# Editing a nanobody against HVA1

The target is HVA1, a putative primary metabolism protein from the fungal family Cryptococcaceae.

Target sequence, possibly one domain of the protein: MSVQDKQGQNINVGDTVYTPYRGGKHEGQVADIVTTKEEAAEKGVKNPPKVLFTDQNNKDVAHNPGTLTDLDKQK

Starting nanobody (VHH, 117 residues): QVQLAESGGGLVQPGGSLRLSCSASGGISSFLRMGWYRQAPGKQRELVASISSIGGGRTNYADSVKGRFTISRDNVEKRVYLEMNNLKPEDTAVYYCNADDDEDEYWGQGTQVTVSS

Computed backbone of the complex, before any changes:
Amino acid sequence: MSVQDKQGQNINVGDTVYTPYRGGKHEGQVADIVTTKEEAAEKGVKNPPKVLFTDQNNKDVAHNPGTLTDLDKQK
Amino acid sequence: QVQLAESGGGLVQPGGSLRLSCSASGGISSFLRMGWYRQAPGKQRELVASISSIGGGRTNYADSVKGRFTISRDNVEKRVYLEMNNLKPEDTAVYYCNADDDEDEYWGQGTQVTVSS
């Protein structure tokens, strides 16, 4: 089972992903992808699927795949 | 309702050691990140150490504590530990347990660490 970004592109570990938010963005390389409740609970996130990455401010974040743009899959 | 409780603080002589513990209670089984901050009187709260579930347990330390402090966690018991060795008077502060999940951030009430002869 693959997870896909907002444009339908498959997201892989190591890809650079991005999501905008007020006043900026979260951008970073995918470290983990969780798709089951068991995986999500193990990683401390809720409501899989989630893509986990460390953002440009060294914050650990988790986002739904469909809210992300996979920058490595553009072009 | 997640609650964080610190323990292990106290008075210790310079060069001594303490081990801080933080336990979580409530409806969450794990956290994305857990860590320790400290605040001395008249200073800003600063990160001491953190440990993440990302990348197999990535750790970060303040430069002032590298080589002296070690953070670790126990996912089974939902605890995080801070082993503090070779303590110095400048480490005197209230130490706060901190944790995040992907939606919320949580703080403990703090435990006093005093390093004094």

The site on HVA1 comprises a helical stretch (Ala41 to Lys43), the following loop (Gly44 to Lys46), and strand residues including Asp32, Lys50, Leu52 to Thr54 and Asn58 to Ala62. Numbering is sequential along each chain and follows no antibody scheme.

All structures and outcomes here are computed predictions, with no experimental check behind them. Each design is made from, and compared with, the best so far, called the incumbent.

## Ser53Pro

The binder's Ser53, in CDR2, rests against target Lys43 and hydrogen bonds with it, partly through its own backbone. The proline design is a poorer predicted binder and is dropped. It cannot be placed reliably on the target, but proline lacks a backbone NH and restricts loop geometry, either of which could disturb that bonding.

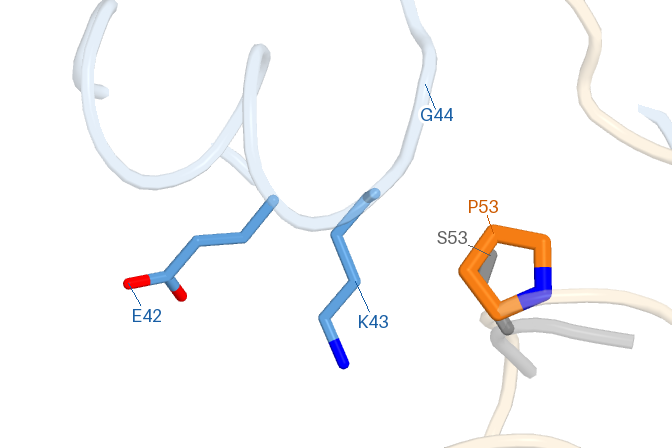
Ser53Pro beside target Glu42, Lys43 and Gly44, with the old side chain gray, the new one orange and target residues blue. These views use one predicted model apiece and draw its polar contacts as dashes; some don't hold up in repeat predictions, and the text doesn't count them.

## Ser52Tyr + Ile54Val

Also in CDR2, Ser52 hydrogen bonds to target Asp60, while the binder's Ile54 lies against target Leu52, Phe53 and Asp60. With both replaced, the modelled interaction gets weaker. No dependable binding geometry emerges. Tyrosine may crowd the interface or valine may cover too little of the strands, and the pair does not tell us which.

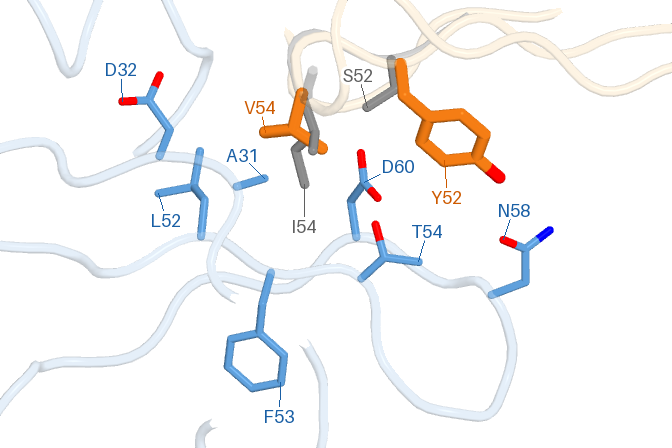
Ser52Tyr + Ile54Val with target residues including Leu52, Phe53 and Asp60.

## Ser30Arg

Ser30, in CDR1, only grazes target Ala41, Glu42 and Gly44. Arginine here is predicted to be harmful, so serine stays. The new contacts are too uncertain to read. A positive charge near target Glu42 looks reasonable, but the long side chain may fit badly at the end of the helix.

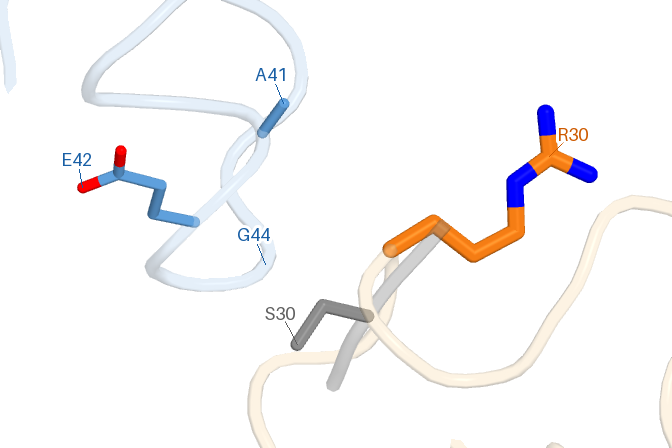
Ser30Arg near target Ala41, Glu42 and Gly44.

## Ser52Thr + Ser53Gln

These CDR2 serines hydrogen bond to target Asp60 and Lys43, respectively. The pair of edits is predicted to be harmless but brings no gain, and the starting design remains the incumbent.

Thr52 keeps the bond to target Asp60, and Gln53 holds target Lys43 through its backbone while reaching the backbone of target Glu42. The binder's Leu32 shifts from target Leu52 and Val61 to Val45, and its Arg58 loses a bond to target Asn58. Gains and losses apparently cancel.

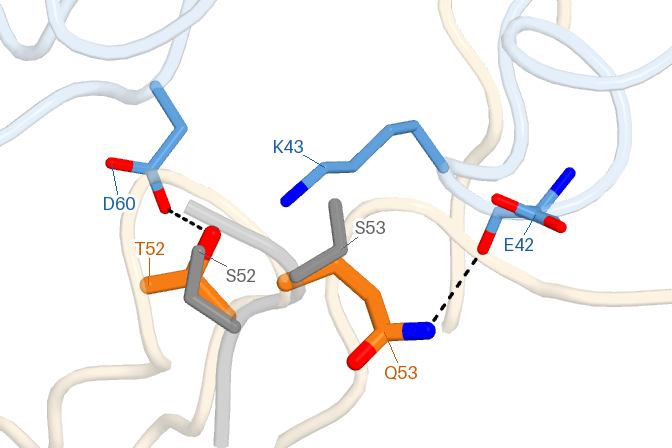
Ser52Thr + Ser53Gln with target Glu42, Lys43 and Asp60.

## Leu32Phe

Leu32, in CDR1, sits on a hydrophobic patch formed by target Leu52 and Val61. With phenylalanine the modelled interface improves greatly, and this design becomes the incumbent.

Phe32 keeps those contacts, extends to target Val45, Asp60 and Ala62, and makes a backbone-to-backbone hydrogen bond with target Gly44. The binder's Arg33 now bonds to the backbone of target Asp60, though it also approaches the like charge of target Lys59, and the binder's Glu103 loses its salt bridge to target Lys46. Most likely the broad ring fills the space between loop and strands well enough to outweigh those costs.

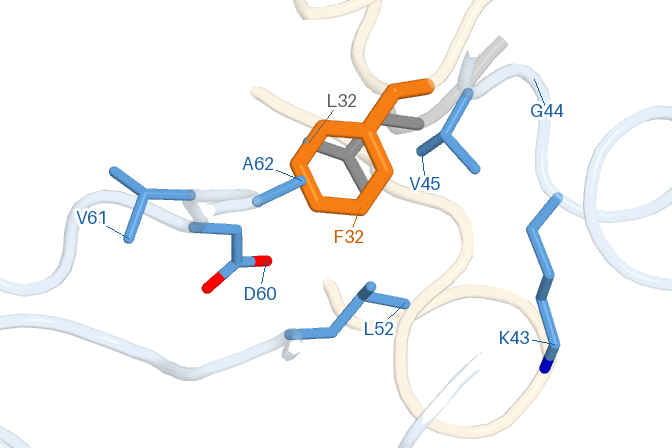
Leu32Phe among target residues including Val45, Leu52, Val61 and Ala62.

## Asp100Lys + Asp101Tyr

In CDR3, Asp100 has no consistent partner, while Asp101 forms a salt bridge with target Lys46. The edited design is a better predicted binder, and both edits are carried forward.

Tyr101 lies against target Gly44 and Lys46, and Lys100 makes no lasting contact. Elsewhere, the binder's Gly55 gains a backbone hydrogen bond to target Asp32, and its Phe32 trades the bond with target Gly44 for packing. A ring against a lysine's aliphatic stem can be worth more than an exposed salt bridge, but the change in CDR3 charge could also matter, so neither edit gets sole credit.

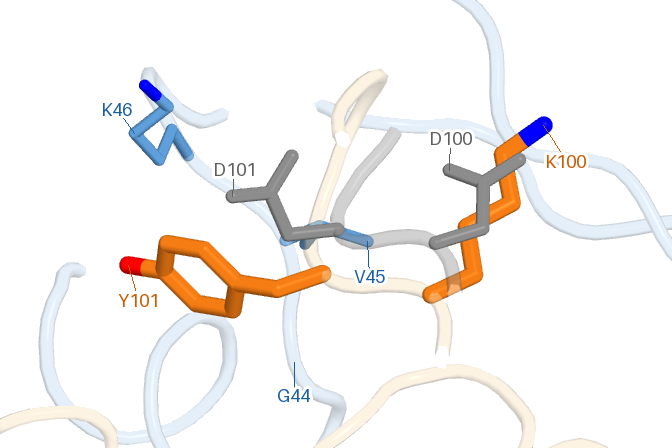
Asp100Lys + Asp101Tyr beside target Gly44, Val45 and Lys46.

## Ser53Tyr + Asp102Phe

The binder's Ser53 bonds to target Lys43. Asp102, in CDR3, touches target Val45, hydrogen bonds to the backbone of target Gly44 and Lys46, and forms a salt bridge with target Lys50. The predicted effect is strongly negative, and the incumbent stands.

The design finds no trustworthy position on the target. Phenylalanine cannot reproduce a carboxylate's polar bonds, which is a plausible cause, although Tyr53 may contribute.

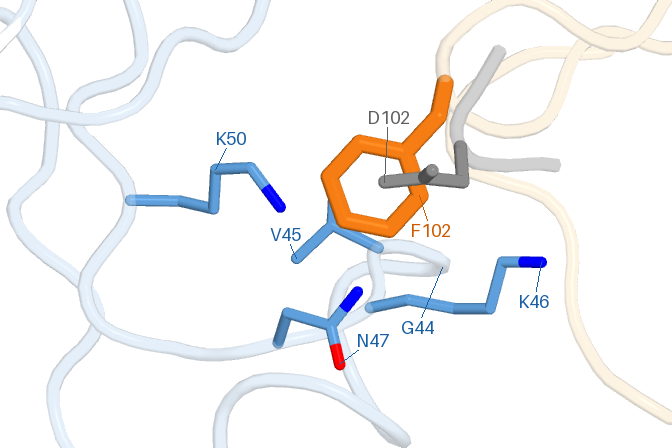
Asp102Phe, with the variant laid onto the earlier design's pose, near target residues including Lys46 and Lys50.

## Ser53Arg + Gly56Ser

Both CDR2 residues face target Lys43, Ser53 bonding with it and Gly56 just brushing it. The modelled interaction is essentially unchanged, so neither edit is kept.

Arg53 retains the backbone bond and packing with target Lys43, and the binder's Gly55 adds a bond to that lysine, while Ser56 has no stable contact. Some packing on target Glu42 and Thr54 is lost. Position 53 probably accepts arginine, as it does glutamine, because its backbone does much of the work.

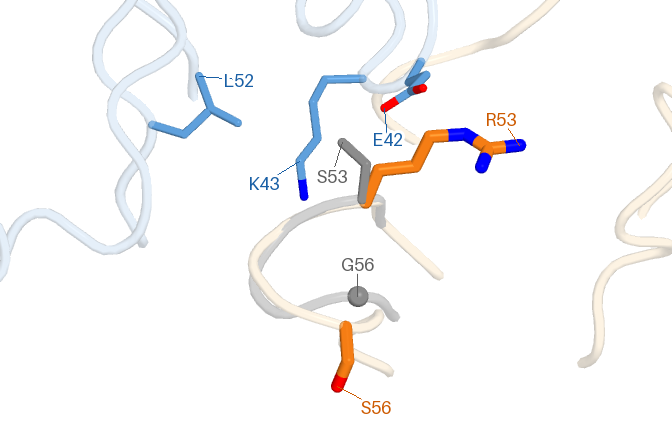
Ser53Arg + Gly56Ser with target Glu42, Lys43 and Leu52.

## Ser30Thr

In the incumbent, Ser30 touches target Glu42 and hydrogen bonds to its backbone. The predicted effect of threonine is neutral, and serine is retained. Thr30 keeps the packing without the hydrogen bond, suggesting that the bond is worth little or that the added methyl group compensates.

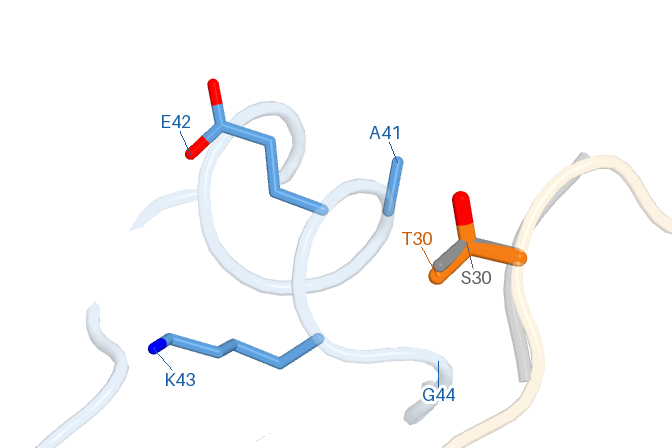
Ser30Thr alongside target Ala41 through Gly44.

## Ser52Arg

The binder's Ser52 sits against target Asp60 and hydrogen bonds to it. With arginine the modelled interface deteriorates, and the edit is dropped.

Arg52 does form a salt bridge with that aspartate. However, the binder's Phe32 loses target Ala62, and its Arg33 loses the bond to the backbone of target Asp60. The longer side chain seems to displace its neighbours at a cost the charge pair does not repay.

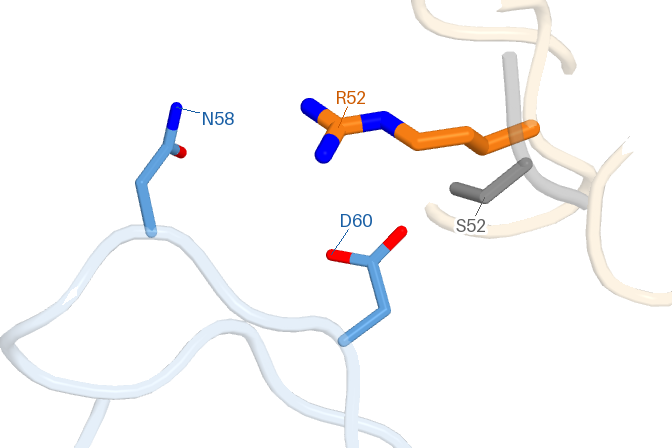
Ser52Arg with target Asn58 and Asp60.

## Ser52Leu

Here the same serine, with its hydrogen bond to target Asp60, gives way to a nonpolar side chain. This design is a far poorer predicted binder.

The new leucine touches target Asp60 without bonding to it. The binder's Phe32 and Arg33 suffer the same losses as with arginine, although its Lys100 gains a bond to that aspartate's backbone. The likely problem is added bulk again, now with nothing polar to offer the carboxylate.

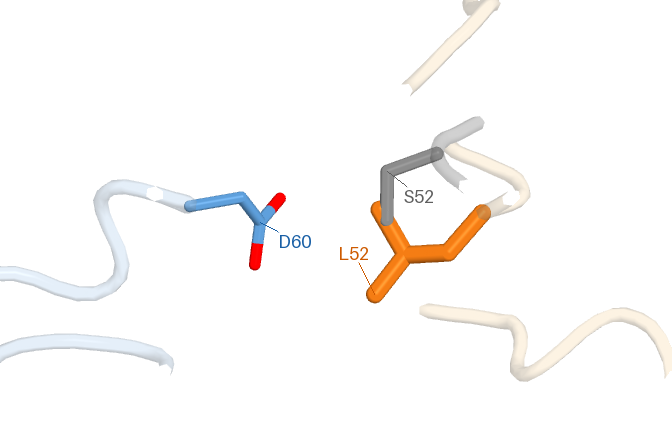
Ser52Leu next to target Asp60.

## Ser30Asn + Ile54Tyr

Ser30 in CDR1 bonds to the backbone of target Glu42, and Ile54 in CDR2 covers target Leu52, Phe53 and Asp60. The modelled interaction gets stronger, making this the new incumbent.

Asn30 reproduces the serine's contacts. Tyr54 keeps those of isoleucine, reaches target Ala31 and Asp32, and hydrogen bonds to target Thr54, Asp60 and the Phe53 backbone. Meanwhile, the binder's Ser52 and Arg33 lose their bonds to target Asp60. The contacts point to tyrosine, whose ring and hydroxyl suit this partly polar surface, but its contribution is not isolated.

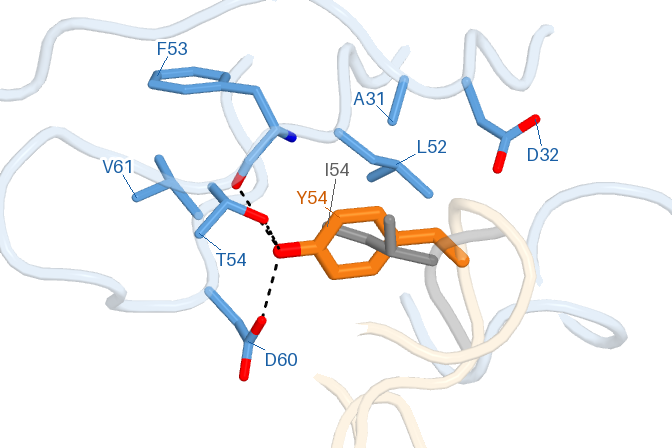
Ile54Tyr among target residues including Ala31, Asp32, Phe53, Thr54 and Asp60.

## Asn30Leu + Gly55Arg

The binder's Asn30 bonds to the backbone of target Glu42, and its Gly55 bonds through its own backbone to target Asp32. Together the edits are predicted to be very harmful and are discarded.

There is no reliable complex to inspect. Leucine removes a polar group beside the helix, and arginine may crowd CDR2 or prevent a backbone shape that glycine allows.

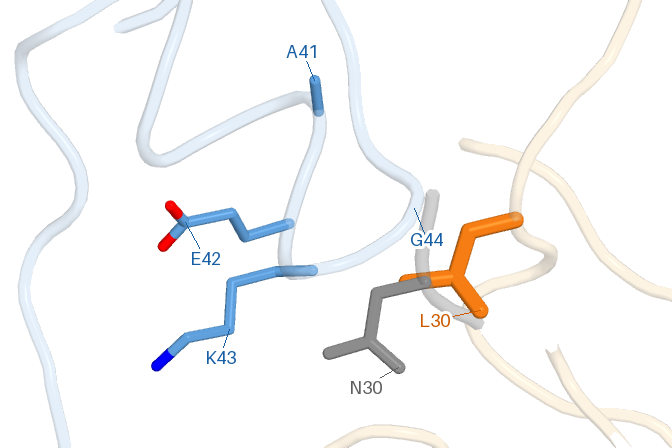
Asn30Leu alongside target Ala41 through Gly44.

## Ser52Asp

By now the binder's Ser52 makes only glancing contact with target Asp60. With aspartate, the modelled interface deteriorates sharply, and serine stays. The binder's placement becomes uncertain, but repulsion between neighbouring carboxylates is a natural explanation. A position can contribute little contact and still restrict what fits there.

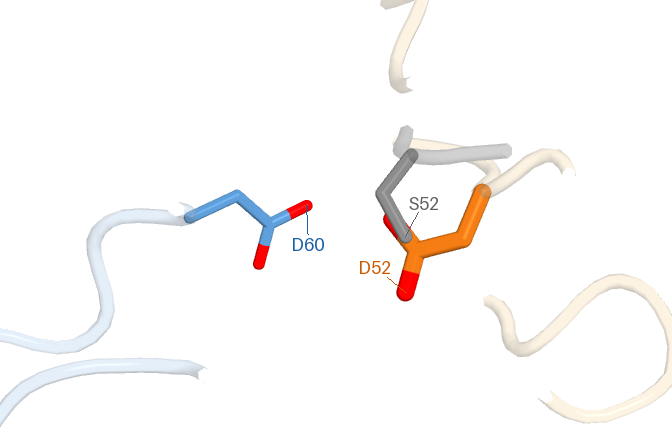
Ser52Asp next to target Asp60.

## Ser50Gly + Tyr101Glu

Ser50, in CDR2, has no persistent target contact, while Tyr101 in CDR3 leans on target Gly44 and Lys46. The result is a much poorer predicted binder and is set aside.

No clear binding mode is available to explain this. Charge alone is an unconvincing reason, since earlier incumbents carry aspartate at position 101. Losing the ring, loosening CDR2 with glycine, or both could be responsible.

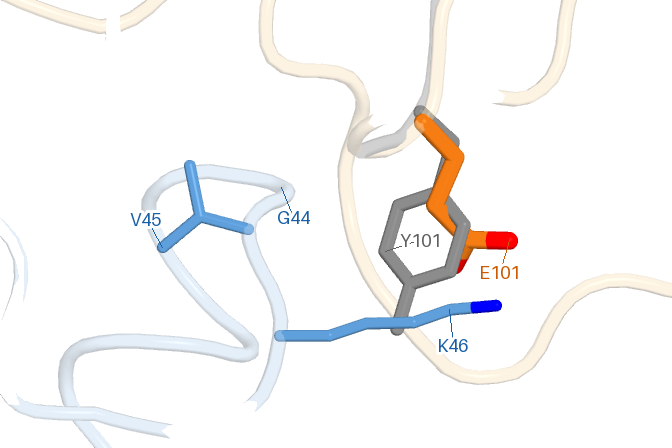
Tyr101Glu beside target Gly44, Val45 and Lys46.

## Ser50Lys

This edit puts a long, positive side chain in place of the binder's Ser50, which has no regular partner. It is predicted to be harmless, with no advantage over the incumbent, and is not kept.

The new lysine forms a salt bridge with target Asp60 and bonds to the backbone of target Asn58, while the binder's Phe32 loses touch with target Gly44. The new bonds may only just repay the cost of ordering and desolvating a lysine.

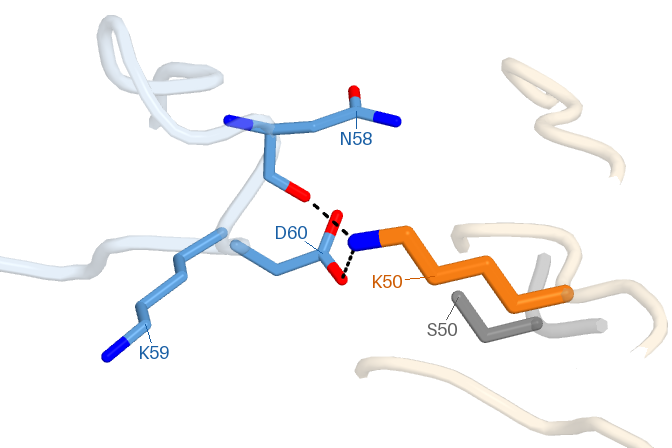
Ser50Lys with target Asn58, Lys59 and Asp60.

## Phe32Tyr

The binder's Phe32 nestles among target Gly44, Val45, Leu52, Asp60, Val61 and Ala62. Adding a hydroxyl has a negative predicted effect, so phenylalanine remains.

Tyr32 retains only target Asp60. The binder's Tyr54 also shifts, leaving target Ala31 and Asp32 for Val61. The largely nonpolar patch probably has no room or partner for the hydroxyl.

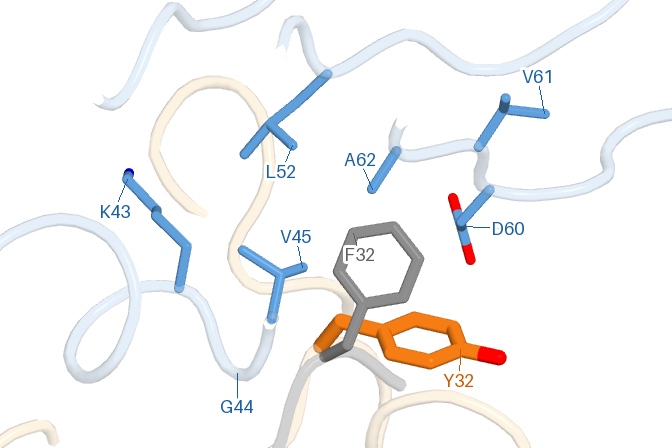
Phe32Tyr with target residues including Val45, Leu52, Asp60 and Val61.

## Phe32Val + Tyr54Gly

The binder's Phe32 covers the patch around target Val45, Leu52 and Val61, and its Tyr54 spans the adjoining strands. With both rings removed, the modelled interaction gets much weaker. The design has no well-defined position on the target, consistent with losing much of its packing surface, though the cost cannot be divided between the edits.

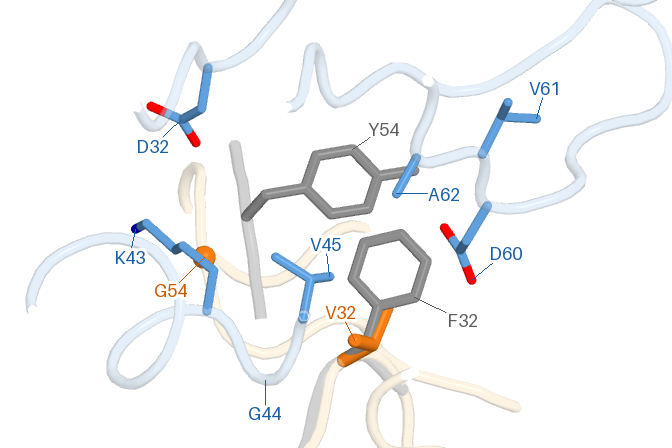
Phe32Val + Tyr54Gly, with the variant laid onto the earlier design's pose, near target residues including Asp32, Val45, Asp60 and Val61.

## The final design

The best design overall carries Ser30Asn + Leu32Phe + Ile54Tyr + Asp100Lys + Asp101Tyr. It is a far better predicted binder than the start, with moderate confidence in its modelled interface.

Final sequence: QVQLAESGGGLVQPGGSLRLSCSASGGISNFFRMGWYRQAPGKQRELVASISSYGGGRTNYADSVKGRFTISRDNVEKRVYLEMNNLKPEDTAVYYCNAKYDEDEYWGQGTQVTVSS

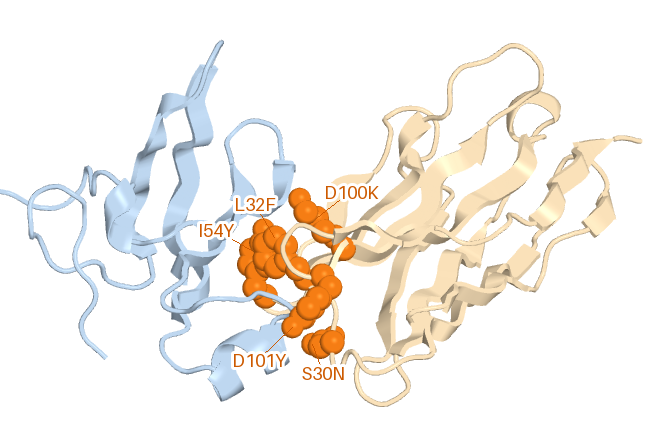
The whole final complex, with the target pale blue, the binder pale orange and side chains that differ from the start as orange spheres.

## What HVA1 wants from a binder

The predictions favor aromatic side chains matched to their surroundings. The clearest case is phenylalanine at binder position 32, which outperforms both leucine and tyrosine on the patch around target Val45, Leu52 and Val61. Tyrosine appears to suit binder position 54, over the more polar strand surface, and position 101, against target Gly44 and Lys46, although each arrives with a second edit.

Around these rings, the predictions favor keeping the binder's polar contacts: Asp102 with the target loop and Lys50, position 53 with target Lys43, and Gly55 with target Asp32. Small, neutral, polar residues fit best at binder positions 30 (serine, threonine or asparagine) and 52 (serine or threonine).

They disfavor bulk or negative charge at binder position 52, proline at 53, arginine at 30, and removing the rings at 32 and 54 together. A new salt bridge is not enough reason to keep an edit, since those made to target Asp60 from binder positions 50 and 52 bring no predicted gain.